Biochemist: The target is a lysozyme inhibitor from Campylobacter: MVKKIVVFYFIALAFMAHNAYAKDINLTGIYKNEPCNISIEITKNTNKAKYFYKIVDNNQTKSQGYISSIKSNGEGGFYIKFKKIDGMYENGSIVIQNYGNSMNEYNHFEDCDSKYLKFDK

The starting design is a 70-residue minibinder: MLTVHKVLERSYFVEIEKDGKKYFFFAHKKQKGDKIILTLYDPKLDKIVAEAILDGDIVRYKDYEAKVVQ

Folding the sequences together gives this model.
Amino acid sequence: MVKKIVVFYFIALAFMAHNAYAKDINLTGIYKNEPCNISIEITKNTNKAKYFYKIVDNNQTKSQGYISSIKSNGEGGFYIKFKKIDGMYENGSIVIQNYGNSMNEYNHFEDCDSKYLKFDK
Amino acid sequence: MLTVHKVLERSYFVEIEKDGKKYFFFAHKKQKGDKIILTLYDPKLDKIVAEAILDGDIVRYKDYEAKVVQ
Repeated sequence: MVKKIVVFYFIALAFMAHNAYAKDINLTGIYKNEPCNISIEITKNTNKAKYFYKIVDNNQTKSQGYISSIKSNGEGGFYIKFKKIDGMYENGSIVIQNYGNSMNEYNHFEDCDSKYLKFDK
Repeated sequence: MLTVHKVLERSYFVEIEKDGKKYFFFAHKKQKGDKIILTLYDPKLDKIVAEAILDGDIVRYKDYEAKVVQ
């Protein structure tokens, strides 16, 4: 009787609750990819309650701005959009795909040979 | 063709090649009942679009199957 209703309602609530939990995490810090000398600096803008990011590639600012999207993946990880660069966050690490496939060719960090980049706090 | 790379404890990159086109997904490991799945997130659509089965180090999705690469 109650189990079917609770399960259906729980799935809908879980999705909404995951988005609410995303607002309570603290993404601030400096995440480094040591091999390629790249860092992602995340700070919180007090005026808008939003995260600001700064990507530094070999001591040069490559990109900066507000993080446009943070979406919970359900279990404490997040999908993050740094303008045109997408990443996954999990437990103090951010991972980015550096270059795409043959149909959507891109190279975010041209002096870095790795396809997948891990940035650790 | 299906390619799966484990990049964090519960995070994967997934690529599917079909008819000469490649599709890229972020994926997250999740327990669902007695199965372990990867939820496939499409960053272009900004949403979860599919689920794949994770069985040990093998991922199965539709007619595709691949061993996870670390």

Structural biologist: All the structures and binding outcomes here come from computation rather than experiment.

Biochemist: What do E15R and F26Y do to the starting binder?

Structural biologist: The mutant ranks about level with the parent, which is kept. Binder Glu15 forms a salt bridge with target Lys115, whereas Arg15 only grazes target Tyr99. Tyr26 keeps the contacts of Phe26 with the target's Tyr79, Asp86, Gly87 and Met88, and adds hydrogen bonds to the backbone of Asp86 and Gln97. A loss and a gain may cancel, or both may be small.

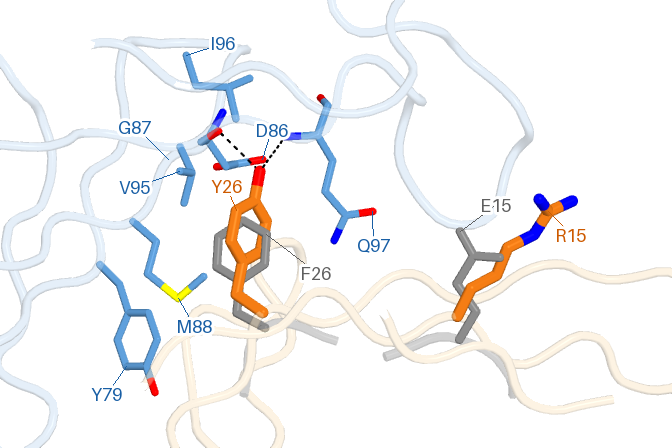
F26Y and E15R, with old side chains in gray, new ones in orange, and target residues including Tyr79, Asp86 and Gln97 in blue. Only one of the repeated predictions is pictured each time, with dashes for its possible hydrogen bonds; a bond that most other predictions lack is treated as absent in the text.

Biochemist: How about L8R with K22P?

Structural biologist: That pair scores far below the parent. Binder Leu8 rests against the target's Glu90, Ser93, Val95 and Lys118. Arginine gains a hydrogen bond to Ser93 and a salt bridge with target Asp120, but leaves Glu90 and Val95 and brings positive charge near Lys118. Binder Pro22 touches target Met103, yet proline may disturb its own strand, so either substitution could be responsible.

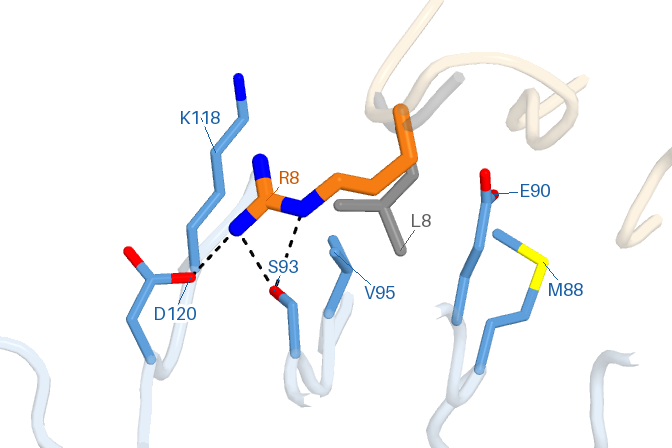
L8R beside target Ser93, Val95, Lys118 and Asp120.

Biochemist: And H5V together with V7Y?

Structural biologist: They are predicted to weaken binding greatly. Binder His5 leans on target Tyr116, while Val5 finds no lasting partner. Tyr7 keeps the binder's contact with target Val95 and reaches Tyr116 too. Perhaps it cannot stand in for the histidine, or its ring is too bulky here.

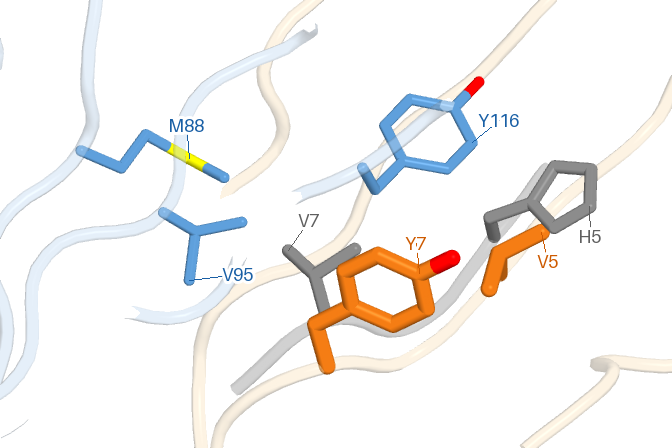
V7Y and H5V with target Met88, Val95 and Tyr116.

Biochemist: What happens with L8D and A27I?

Structural biologist: This mutant comes out far behind in the prediction. It has no reliable modelled placement, so I can't describe new contacts. Aspartate at binder position 8 would put a negative charge near target Glu90 and remove nonpolar contact with Val95, a plausible cause. Binder Ala27 only brushes target Met88, but a larger residue there could also contribute.

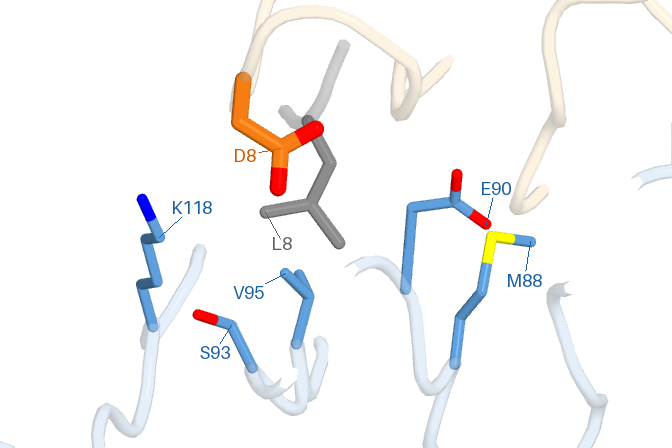
L8D with target Glu90, Ser93, Val95 and Lys118.

Biochemist: What if F26Y is paired with V7W?

Structural biologist: The mutant ranks far worse than the parent. Binder Tyr26 makes the same hydrogen bonds as before, while Trp7 leaves target Val95 for Tyr116 and Lys118. Since the earlier mutant tolerates F26Y, suspicion falls on tryptophan. Both mutants with a large ring at position 7 fare poorly, though neither isolates it.

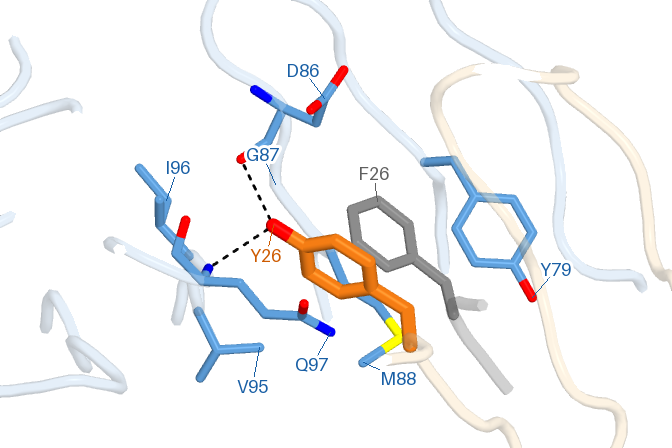
F26Y among target Tyr79, Asp86, Met88 and Gln97.

Biochemist: Where do H5N and L8K land?

Structural biologist: They score below the parent. Binder Asn5 stays against target Tyr116 and adds a hydrogen bond to it. Lys8 still touches target Glu90 and hydrogen-bonds to Ser93, but loses Val95 and sits near the positive Lys118. As with arginine, a new polar contact seems poor compensation for leucine's nonpolar fit.

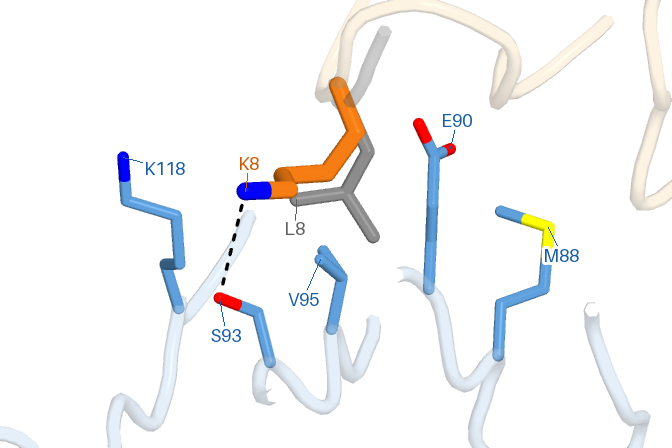
L8K near target Glu90, Ser93, Val95 and Lys118.

Biochemist: What about F26I and Y41F?

Structural biologist: Together they are predicted to diminish binding sharply. Binder Ile26 retains target Tyr79 and Met88 but misses Asp86 and Gly87, suggesting that a branched side chain cannot cover the surface a flat ring does. Binder Phe41 still meets Tyr79, although the loss of its hydroxyl may matter as well.

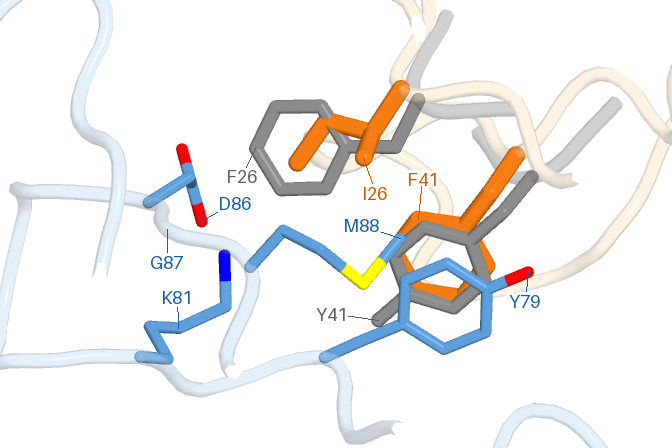
F26I and Y41F with target Tyr79, Asp86, Gly87 and Met88.

Biochemist: How do Y12G and G20D compare with the parent?

Structural biologist: They rank worse, and the contacts don't explain it. Binder position 12 skims target Met88 either way, and Asp20 makes only a glancing contact with target Ser102. Putting glycine into a strand, or removing it from a loop, might strain the binder's own fold.

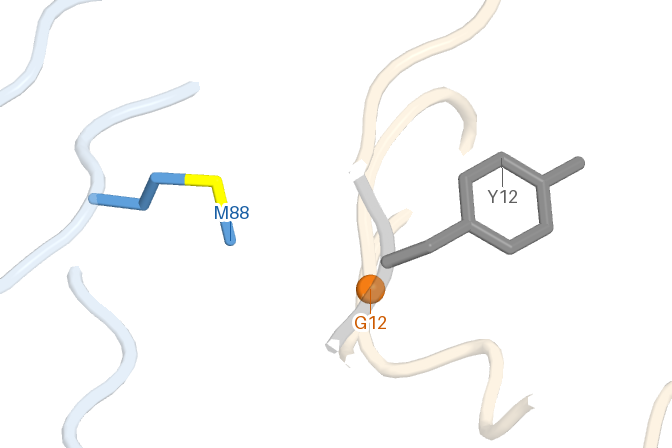
Y12G next to target Met88.

Biochemist: And F24L with Y41A?

Structural biologist: That mutant scores far below the parent. Binder Leu24 still contacts target Gln97, and Ala41 still contacts target Tyr79, so the partners alone don't account for it. Removing both aromatic rings probably buries less surface and may loosen the binder's sheet.

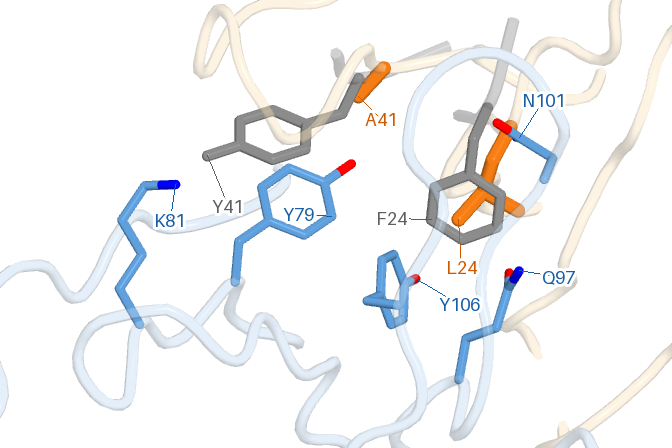
F24L and Y41A with target Tyr79, Gln97 and Asn101.

Biochemist: What does F13N do alone?

Structural biologist: It is predicted to weaken binding. Binder Phe13 lies across the target's Met88, Val95, Ile96 and Tyr116, and asparagine keeps only Tyr116. A short, polar amide appears ill suited to this largely hydrophobic patch.

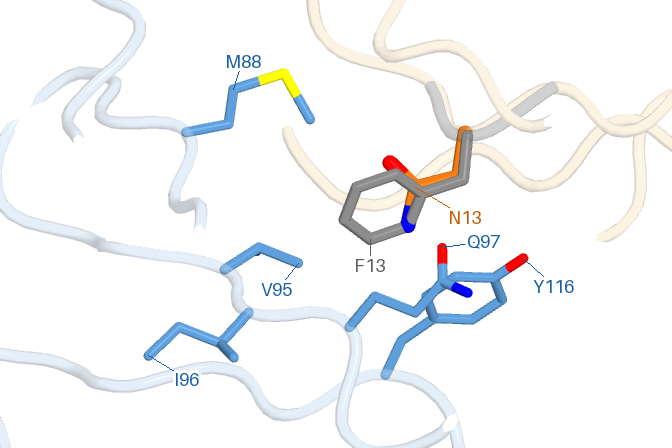
F13N with target Met88, Val95, Ile96 and Tyr116.

Biochemist: And F13L combined with D46Q?

Structural biologist: This mutant comes out ahead in the prediction and becomes the parent. Binder Leu13 keeps target Met88 and Tyr116, offering nonpolar contact that asparagine lacks, though it loses Val95 and Ile96. Binder Gln46 gives up aspartate's salt bridge with target Lys71, keeps the backbone hydrogen bond to it, and hydrogen-bonds to target Ser69. Binder Pro43 also loses its backbone bond to target Lys81. With these losses the gain is hard to explain, and neither substitution can take sole credit.

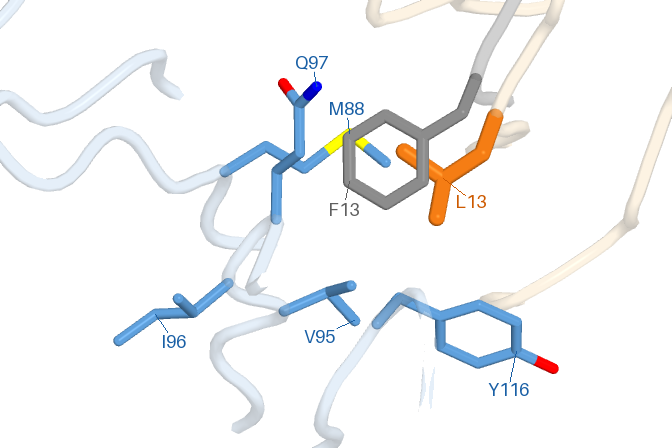
F13L with target Met88, Val95, Ile96 and Tyr116.

Biochemist: On that parent, what do V7P and L13F do?

Structural biologist: They leave predicted binding about unchanged, so the parent stays. Binder Pro7 touches target Val95 as valine does, and the restored Phe13 regains target Val95 and Ile96. Either hydrophobic residue seems acceptable at position 13. That hints at D46Q as the source of the earlier gain, but V7P clouds the comparison.

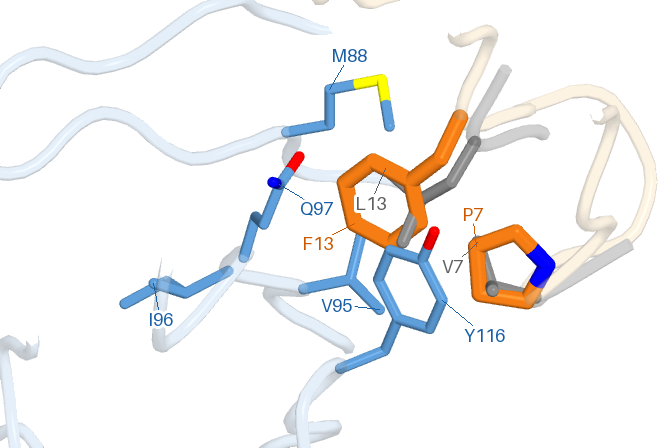
L13F and V7P beside target Met88, Val95, Ile96 and Tyr116.

Biochemist: What about L8N by itself?

Structural biologist: It ranks far worse, and the binder can no longer be placed on the target with confidence. This isolates binder Leu8: even an uncharged residue of similar size cannot replace it. Its hydrophobic fit against target Val95 and the carbon portions of Glu90 and Lys118 is probably what matters.

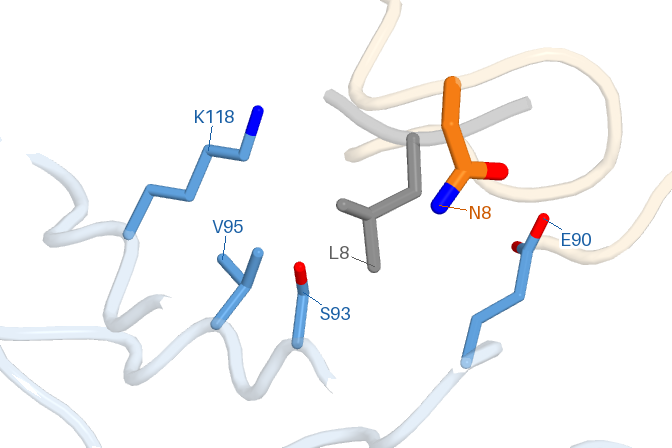
L8N laid onto the parent's pose, with target Glu90, Ser93, Val95 and Lys118.

Biochemist: How do E9H and K22R fare?

Structural biologist: They score on a par with the parent and aren't carried forward. Binder position 9 bonds to target Glu90 through the backbone, which histidine does too. Binder Arg22 replaces lysine's faint contact with target Asn101 by a salt bridge to Glu105, with no evident net benefit.

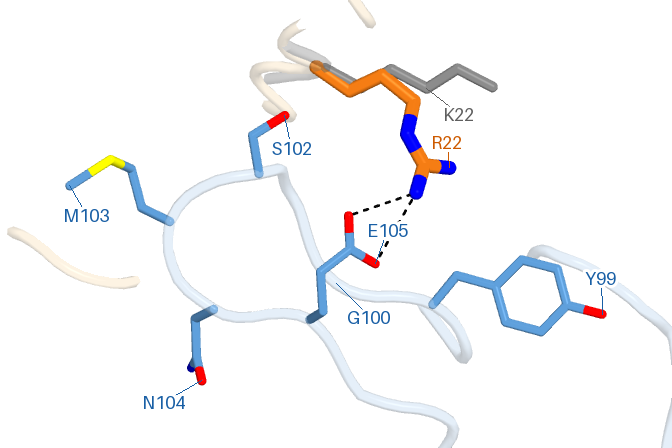
K22R near target Ser102, Met103 and Glu105.

Biochemist: What is the effect of F26D?

Structural biologist: It is predicted to diminish binding greatly. Like isoleucine, binder Asp26 keeps target Tyr79 and Met88 but loses Asp86 and Gly87. It also brings negative charge toward Asp86. As a lone substitution it shows the importance of this position, probably for the broad cover its ring provides.

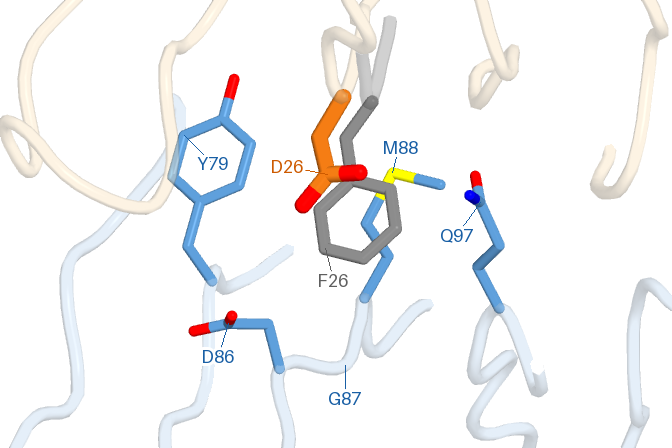
F26D among target Tyr79, Asp86, Gly87 and Met88.

Biochemist: And H28S?

Structural biologist: It is predicted to strengthen binding, and this mutant becomes the parent. Binder His28 touches and hydrogen-bonds to target Asn73. Serine preserves that and adds a hydrogen bond to target Tyr79, while binder Arg10 settles against target Glu90. The small hydroxyl side chain seems to fit between Asn73 and Tyr79 better than the imidazole.

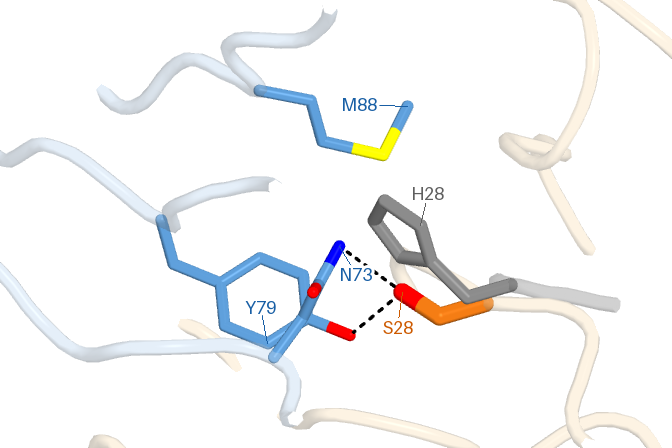
H28S with target Asn73, Tyr79 and Met88.

Biochemist: What do R10M and F26K do there?

Structural biologist: They come out far behind in the prediction. Binder Met10 keeps the backbone bond to target Glu90 but forfeits arginine's salt bridge with Glu75. Binder Lys26 misses target Asp86 and Gly87, like the other nonaromatic replacements. Elsewhere, binder Glu15 loses its salt bridge with target Lys115. The missing ring is a likely cause, though R10M may add to it.

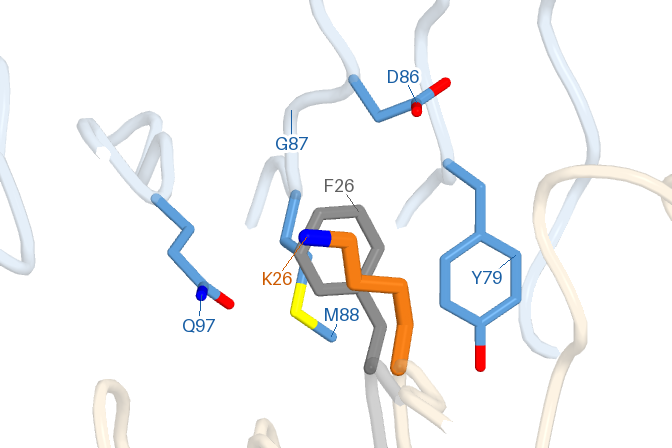
F26K among target Tyr79, Asp86, Gly87 and Met88.

Biochemist: How does E15Q compare?

Structural biologist: It roughly ties with the parent, which is retained. Binder Gln15 hydrogen-bonds to target Lys115 in place of the salt bridge, so a negative charge here appears dispensable.

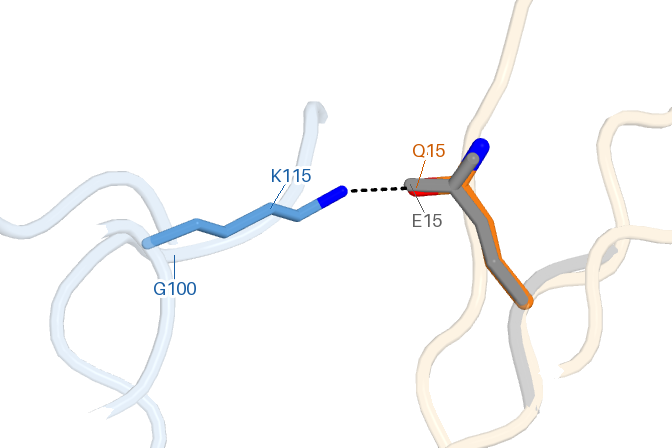
E15Q beside target Gly100 and Lys115.

Biochemist: Which design is best overall?

Structural biologist: The one carrying F13L, H28S and D46Q. It ranks better than the start, and its interface is predicted with confidence. Its sequence is: MLTVHKVLERSYLVEIEKDGKKYFFFASKKQKGDKIILTLYDPKLQKIVAEAILDGDIVRYKDYEAKVVQ

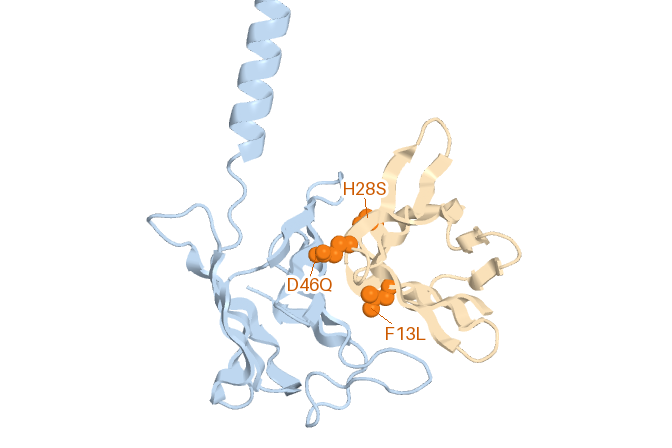
The final complex, with the target in pale blue, the binder in pale orange, and side chains that differ from the start as orange spheres.

Biochemist: So what does this target want from a binder?

Structural biologist: The predictions most clearly favor leucine at binder position 8, against target Val95 and its neighbors, and an aromatic ring at 26, spanning target Tyr79, Asp86, Gly87 and Met88. Position 13 should be hydrophobic, with leucine or phenylalanine meeting target Met88 and Tyr116. The binder's backbone at 9 to 11 hydrogen-bonds to target Glu90.

Around that core they favor neutral hydrogen-bonding side chains: serine at 28 for target Asn73 and Tyr79 and, less certainly, glutamine at 46 for target Ser69. Paired substitutions also suggest keeping binder position 7 compact and retaining Phe24 and Tyr41, while 9 and 15 look more forgiving.

They disfavor polar or charged residues at 8, nonaromatic ones at 26 and asparagine at 13. Proline at 22 and glycine at 12, both in binder strands, are suspect too. No mutant whose substituted residue adds a salt bridge comes out ahead, so the predictions favor securing the hydrophobic contacts first and then refining the hydrogen bonds around them.